Replacements in an antibody Fv designed against an MmcQ/YjbR family protein

The target is an MmcQ/YjbR family DNA-binding protein from Rhizobiaceae.

Target sequence: MRTEDLEKRALGLPGAVESAHFGKRDFRVGNRIFMSLPEAGRAVVKFTPDQQKLFLETEPGVCAAVPGGWGLKGWTSVYFADADEDIIGHVMDTAWRNVAPKTLIKTTAGD

Starting Fv, numbered sequentially along each chain: VH: EVQLVESGGGLVQPGGSLRLSCAASGFTLSNYEVHWVRQAPGKGLEWVAVVSVKEGTINYADSVKGRFTISADTSKNTAYLQMNSLRAEDTAVYYCSRIPHYTEDNETYWGQGTLVTVSS VL: DIQMTQSPSSLSASVGDRVTITCRASQDDDYLLAWYQQKPGKAPKLLIYSDDYLQSGVPSRFSGSRSGTDFTLTISSLQPEDFATYYCQQEYFLSNITTFGQGTKVEIK

This is the structural model for those sequences.
């Protein structure tokens, strides 16, 4: 999956916008970060610790915990270059749902 | 063993300049963020500046912006804080620190500090 | 920028007391909080990282908690070695910038 395709898919999520914080690109909904691009080929997403555990078990070649305390809170590296696009789509949707406004989640789920 | 050692503190007059050094050992400085944090006598901790060679990032607190310059010399594994146009309120113990970042472990490292006194 | 307001600025307590120190962030954003202890003439020592994780070698009487923008450091039973100044520190995701609270001095009563 190319970086351009990742960006397009992220911006396709309801209410998603690209932003930056101190020169680092991120993707937000309701002004909350759901995904960042700290370097080429690696994204970082916000999972719950339980979601992270599940993705590390099912997608060990794609997902890895961020080192240190951020990883303990569920922040997870995603190596998207050689990953299945459907897996990356599921990863993004999960992260987006964790931070999206409740009202936006209800509207999306109704469709 | 990870260590940070500050040096270069001393007495200087207002309007003067001073260069602080932070010698790193036990890790490659260019792979980490290095911060300067200061503490005025009897006061709290104040973040001053950061350099990340890997990310090409430099930032300053508003109180020092335009007067202080942070840099790193990777060949000496050393960070620097060039302090110009010094004021009495810059009097403090200056620490260099490696604090946790999302791409690193949860370990912190602080030097023992170097005292800068700005007095007429 | 996120500003940290720490309270109280000082407190007096006796050995065995439960001590609570609070930090409040100016914005609800994606960040984690650390707590540091500092004794006179020493560099700060990390106690709690990522809001509520105890650093290795720190006694279990220290704990951290978070509710929205409010962060709490608790010492369940104060010991003689705990008389020190405590600082909160904001660790923002992807930020190279950090912020410290103003500090809380814990003194013997």

Every structure and outcome here reflects a computational model's view of the interface, and none is a laboratory measurement.

The first mutant has glutamate in place of VH Asp105, phenylalanine in place of VL Asp28 and tyrosine in place of VL Asp52. In the parent, the best design so far, Asp105 grazes target Pro67 and Gly68, while Asp28 and Asp52 form salt bridges with target Arg32 and Lys73, respectively. In silico, affinity declines. No reliable pose emerges, but losing both charge pairs is a plausible cause.

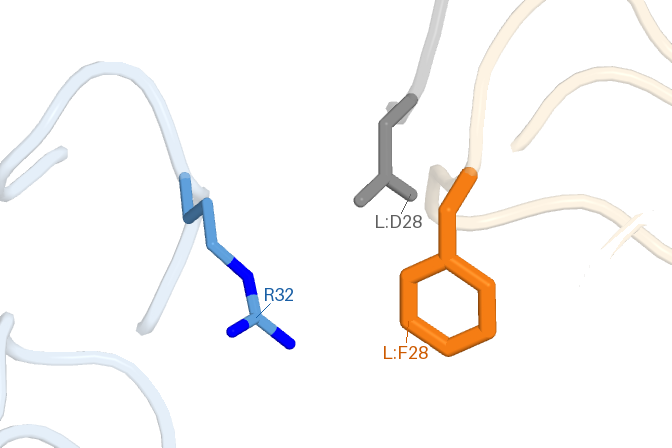
Phenylalanine in place of VL Asp28 near target Arg32, with the old side chain gray, the new one orange and the target blue. Throughout, dashed lines are the polar contacts of just the one model drawn; the description keeps to bonds found in a majority of the models.

The next mutant has serine in place of VL Asp30, arginine in place of VL Asp52 and histidine in place of VL Tyr92. Asp30 pairs with target Lys46 and lies against target Trp75, Asp52 pairs with target Lys73, and Tyr92 grazes target Trp70. The predicted effect is a large reduction in binding. The pose is uncertain, though an arginine facing target Lys73 would turn attraction into repulsion.

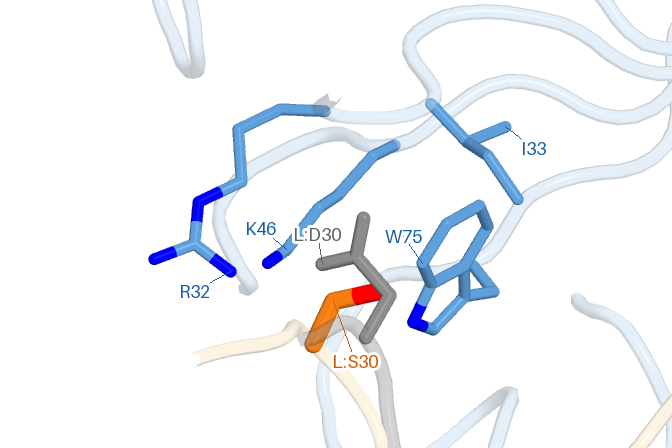
Serine in place of VL Asp30, with target Arg32, Ile33, Lys46 and Trp75.

Arginine in place of VL Asp52, the partner of target Lys73, is now combined with glycine in place of VL Leu94, which rests on target Ser36. The pair badly hurts predicted binding, leaving no dependable pose. Charge reversal is again a suspect, although glycine also removes packing and may loosen CDR-L3.

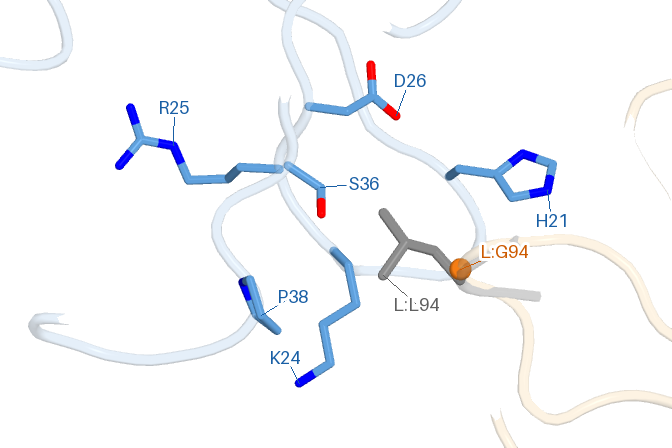
Glycine in place of VL Leu94, with target His21, Ser36 and Pro38.

Another mutant has serine in place of VH Thr103, which skims target Arg42 and Pro67, and phenylalanine in place of VL Tyr31, which skims target Trp70. It is expected to keep roughly the parent's affinity and is not retained. Ser103 has no stable contact and Phe31 still skims target Trp70, so the deleted methyl and hydroxyl seem to contribute little in this pose.

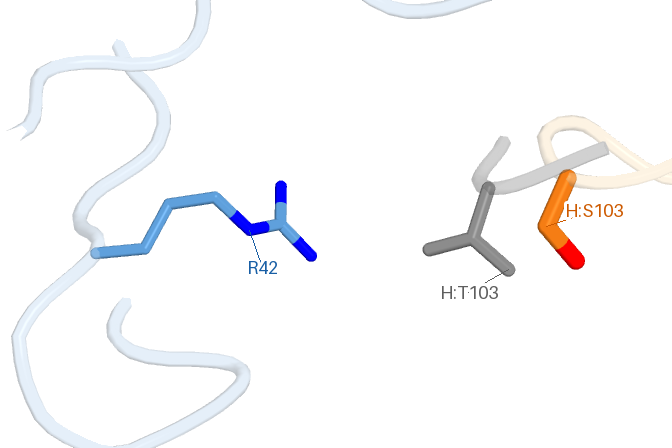
Serine in place of VH Thr103, with target Arg42.

Tyrosine in place of VH Asn59 comes with glutamine in place of VH Asn106 and arginine in place of VL Ser50. The asparagines touch target Phe22 and Gly68, respectively, and Ser50 packs against target Gly69 and Lys73, hydrogen-bonding to the glycine's backbone. The predicted outcome is a large loss of affinity. The model cannot place the Fv confidently; arginine may be too bulky for so close an approach to the target backbone.

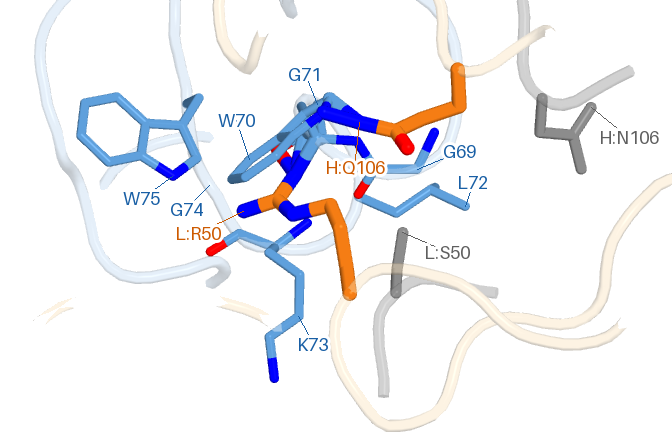
Arginine in place of VL Ser50 and glutamine in place of VH Asn106, with target Gly69, Trp70 and Lys73.

One mutant has leucine in place of VL Tyr49, proline in place of VL Ser50 and isoleucine in place of VL Phe93. Tyr49 contacts target Gly69 and Leu72, Ser50 target Gly69 and Lys73, and Phe93 target Val44, Trp70 and Trp75. Computed binding is preserved, and the parent stays. The pose shifts: Leu49 and Pro50 meet target Trp70, the Ile93 backbone hydrogen-bonds to target His21 and Arg28, and VH Tyr102 reaches target Ser36 and Trp75. These contacts may offset those lost, with compact proline still fitting against target Gly69.

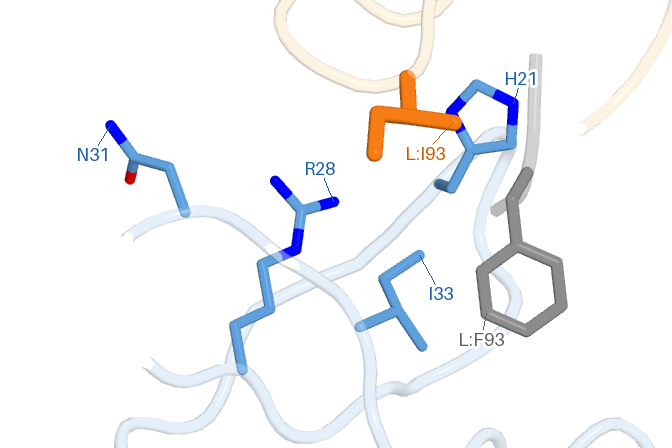
Isoleucine in place of VL Phe93, with target His21, Arg28 and Ile33.

Methionine in place of VL Asp28 and glutamine in place of VL Asp30 alter the partners of target Arg32 and Lys46. Modelled affinity is on par with that of the parent, which is kept. Met28 makes no lasting contact, but Gln30 packs against target Arg32, Ile33 and Trp75 and hydrogen-bonds to the Ile33 backbone. The amide's contacts may compensate for the two missing salt bridges.

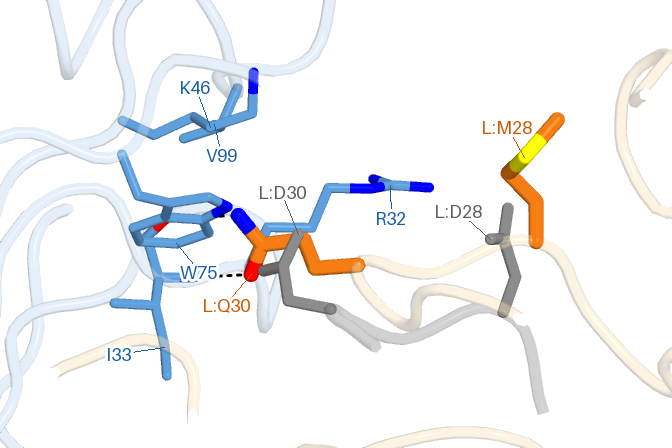
Glutamine in place of VL Asp30 and methionine in place of VL Asp28, with target Arg32, Ile33 and Trp75.

A further mutant has histidine in place of VH Asp105, isoleucine in place of VL Leu94 and threonine in place of VL Ser95. Asp105 grazes target Pro67 and Gly68, Leu94 rests on target Ser36, and Ser95 lies against target His21 and Phe22. The predicted effect is reduced binding. His105 grazes only target Pro67, Ile94 moves to target Ile33, and Thr95 just brushes target His21. Two adjacent beta-branched residues may fit CDR-L3 poorly against this surface.

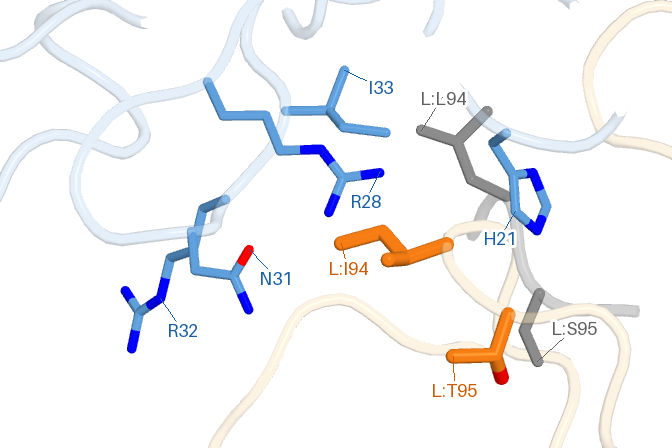
Isoleucine in place of VL Leu94 and threonine in place of VL Ser95, with target His21 and Ile33.

Valine in place of VH Tyr102, which packs against target Pro38 and Trp70, is paired with glutamate in place of VL Ser50, beside target Gly69 and Lys73. Together they severely hurt predicted binding. No trustworthy pose results, but valine lacks the ring's reach and glutamate may crowd target Gly69.

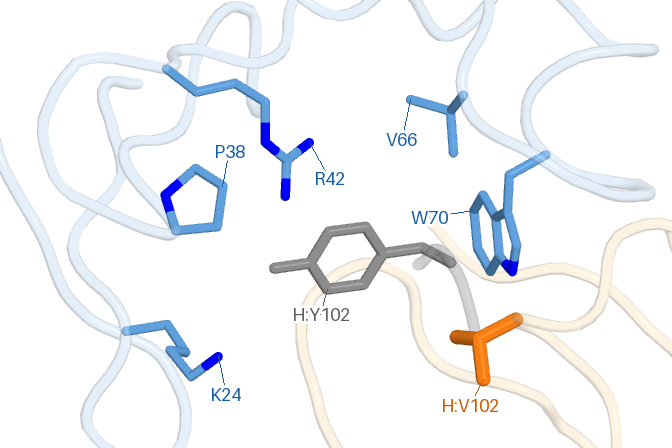
Valine in place of VH Tyr102, with target Pro38 and Trp70.

The following mutant has aspartate in place of VH Glu55, which touches target Lys24, and glutamate in place of VL Asp52, which pairs with target Lys73. It is expected to match the parent's affinity and is not adopted. Both new residues form salt bridges with their lysines, and VL Asp51 also pairs with target Lys73. Charge appears to matter more than length here, perhaps because lysine is flexible.

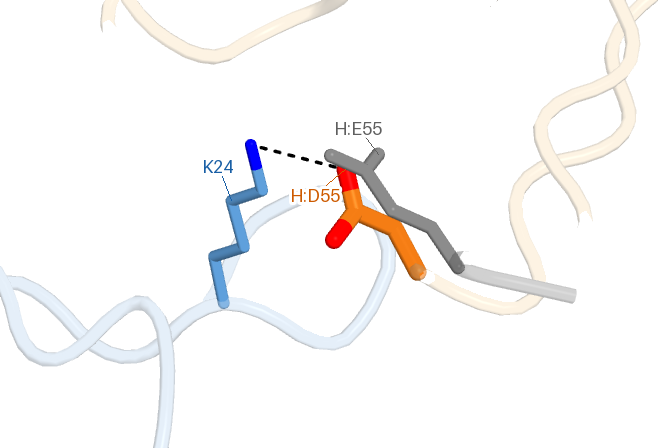
Aspartate in place of VH Glu55, with target Lys24.

Aspartate in place of VH Glu104 accompanies glutamine in place of VH Asn106. Glu104 skims target Pro67 and Gly68, and Asn106 packs against that glycine. The predicted outcome is a loss of affinity. Asp104 remains peripheral and Gln106 adds target Pro67, but VH Glu55, VH Tyr102 and VL Tyr49 lose contact with target Lys24, Pro38 and Gly69, respectively. The local gain may come at the expense of the wider fit.

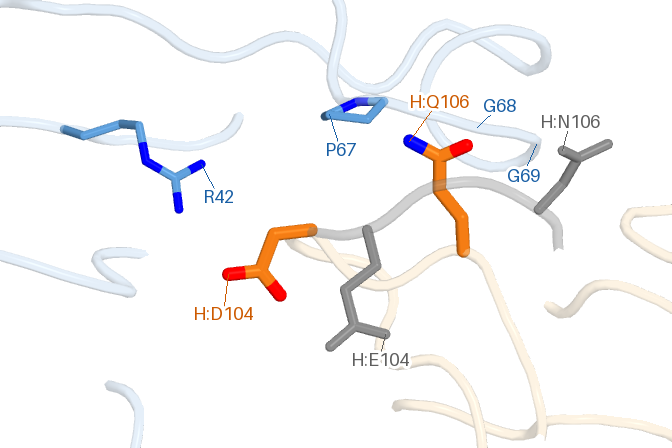
Glutamine in place of VH Asn106 and aspartate in place of VH Glu104, with target Arg42, Pro67 and Gly68.

Another mutant has isoleucine in place of VL Asp30, phenylalanine in place of VL Leu32 and tyrosine in place of VL Leu94. Asp30 contacts target Lys46 and Trp75, Leu32 target Trp70 and Lys73, and Leu94 target Ser36. Computed binding is greatly diminished, with no credible pose. Isoleucine offers neither a charge nor a hydrogen-bonding side chain, and the two rings may be too large.

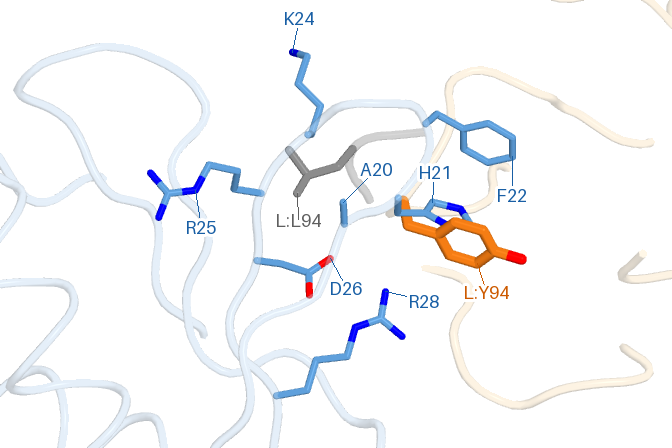
Tyrosine in place of VL Leu94, with target His21, Phe22 and Asp26.

Asparagines in place of VL Asp29 and Asp30 are combined with arginine in place of VL Ser95. Asp29 grazes target Asn31 and Arg32, Asp30 contacts target Lys46 and Trp75, and Ser95 touches target His21 and Phe22. In silico, affinity improves, and this mutant becomes the parent. Asn29 stays marginal and Arg95 has no stable contact, while Asn30 packs against target Arg32, Ile33 and Trp75 and hydrogen-bonds to the Ile33 backbone. The pose shifts, adding hydrogen bonds from VL Gln27 to target Asn31 and from VL Glu91 to target Trp70. These bonds may explain the gain, although Gln30 made the same local contacts without one, and no replacement is isolated.

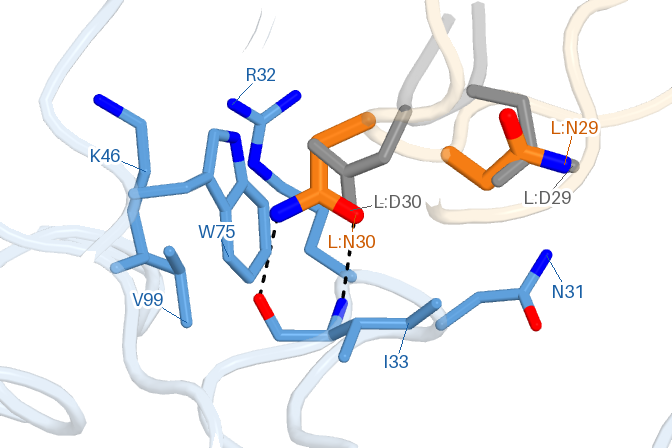
Asparagines in place of VL Asp30 and Asp29, with target Asn31, Arg32, Ile33 and Trp75.

On this parent, glutamine in place of VL Ser50 comes with asparagine in place of VL Tyr53. Ser50 sits against target Gly69, and Tyr53 against target Leu72 and Lys73. The predicted effect is a sharp reduction in binding. The pose is unresolved, but crowding at position 50 and loss of the ring's nonpolar packing could both contribute.

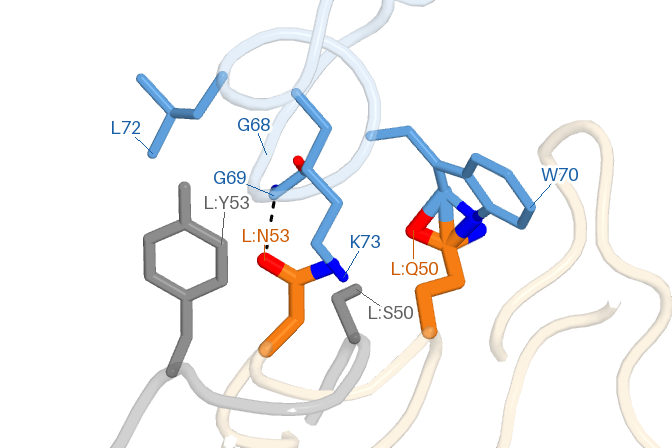
Glutamine in place of VL Ser50 and asparagine in place of VL Tyr53, with target Gly69, Leu72 and Lys73.

The next mutant has asparagine in place of VH Tyr102, threonine in place of VL Asp28 and glycine in place of VL Asn29. Tyr102 packs against target Trp70, Asp28 pairs with target Arg32, and Asn29 grazes target Asn31 and Arg32. The combination greatly hurts predicted binding. Asn102 and Thr28 only brush the target, Gly29 loses touch, and the pose shifts, breaking the VL Gln27 and Glu91 hydrogen bonds. Losing aromatic packing and a salt bridge together probably outweighs a new backbone hydrogen bond between VH Thr103 and target Gly68.

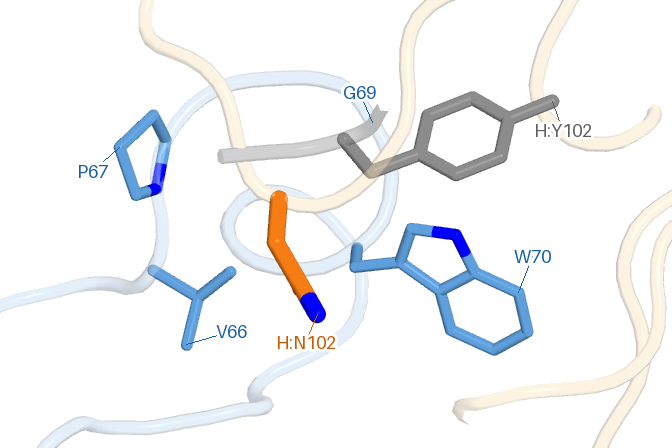
Asparagine in place of VH Tyr102, with target Val66, Pro67 and Trp70.

Glycine in place of VL Tyr49 and aspartate in place of VL Ser50 change two residues that lie against target Gly69. This mutant is expected to lose much of its affinity. No convincing pose is found. Glycine presumably leaves a gap, and aspartate may suit the close backbone contact poorly despite target Lys73 nearby.

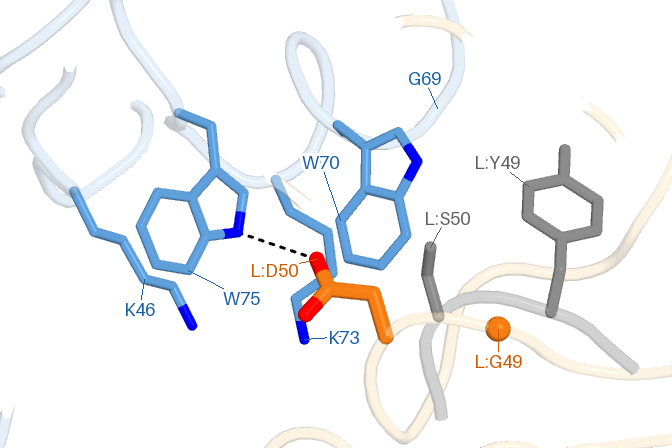
Aspartate in place of VL Ser50 and glycine in place of VL Tyr49, with target Gly69, Trp70 and Lys73.

Valine in place of VH Thr103, which has no stable contact in this parent, joins asparagine in place of VL Tyr92, which packs against target His21. The predicted outcome is a loss of affinity. Val103 only skims target Arg42, Val44, Val66 and Pro67, and Asn92 no longer holds a contact. Those light touches probably cannot make up for the missing ring.

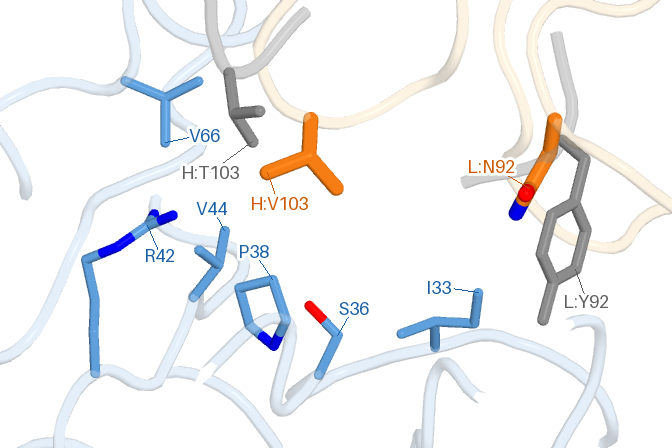
Valine in place of VH Thr103 and asparagine in place of VL Tyr92, with target Arg42, Val44 and Val66.

A further mutant has tyrosine in place of VH His101 and arginine in place of VH Glu107, neither of which touches the target consistently. Computed binding is enhanced, and both replacements are carried forward. Tyr101 packs against target Lys24, plausibly because the longer side chain reaches the lysine's aliphatic stem. Arg107 still has no stable contact, so the contacts do not explain any share it has in the gain.

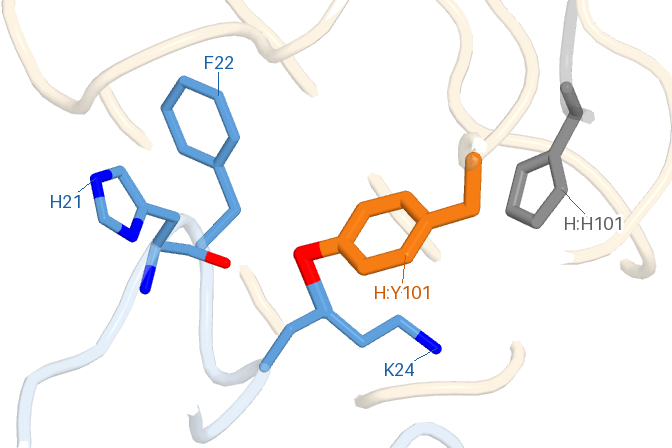
Tyrosine in place of VH His101, with target His21, Phe22 and Lys24.

This mutant is the best overall, carrying VH Tyr101 and Arg107 and VL Asn29, Asn30 and Arg95. It is predicted to bind far better than the starting Fv, with moderate confidence in the modelled interface.

Final Fv: VH: EVQLVESGGGLVQPGGSLRLSCAASGFTLSNYEVHWVRQAPGKGLEWVAVVSVKEGTINYADSVKGRFTISADTSKNTAYLQMNSLRAEDTAVYYCSRIPYYTEDNRTYWGQGTLVTVSS VL: DIQMTQSPSSLSASVGDRVTITCRASQDNNYLLAWYQQKPGKAPKLLIYSDDYLQSGVPSRFSGSRSGTDFTLTISSLQPEDFATYYCQQEYFLRNITTFGQGTKVEIK

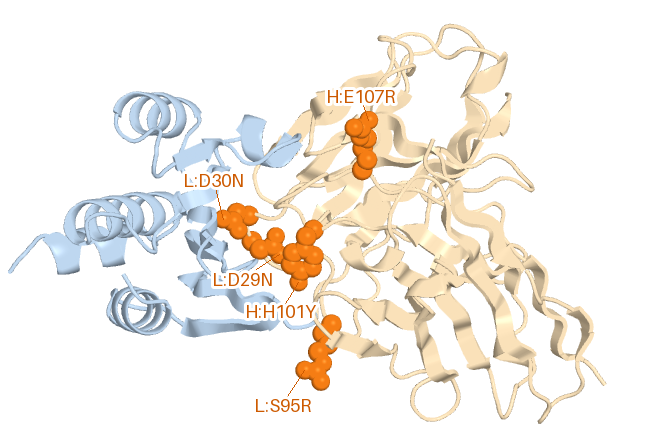
The final complex, with the target pale blue, the Fv pale orange and the side chains that differ from the start as orange spheres.

The predictions favor a binder that covers target Trp70 and Trp75 and pairs acids with the surrounding basic residues, though every position was tested only in combination. VH Tyr102 packs against both tryptophans, while VL Leu32 and Glu91 add packing and a hydrogen bond at target Trp70. The acids are VL Asp52, or glutamate, for target Lys73, VH Glu55, or aspartate, for target Lys24, and VL Asp28 for target Arg32, although that last pair appears dispensable alongside VL Gln30. The models also favor an amide at VL 30 for the target Ile33 backbone, a compact residue at VL 50 against target Gly69, and rings at VH 101, VL 53 and VL 92 against target Lys24, Leu72 and His21, respectively. They weigh against arginine at VL 52, long or charged side chains at VL 50, smaller residues at VH 102, glutamine at VH 106 and the replacements tried for VL Leu94.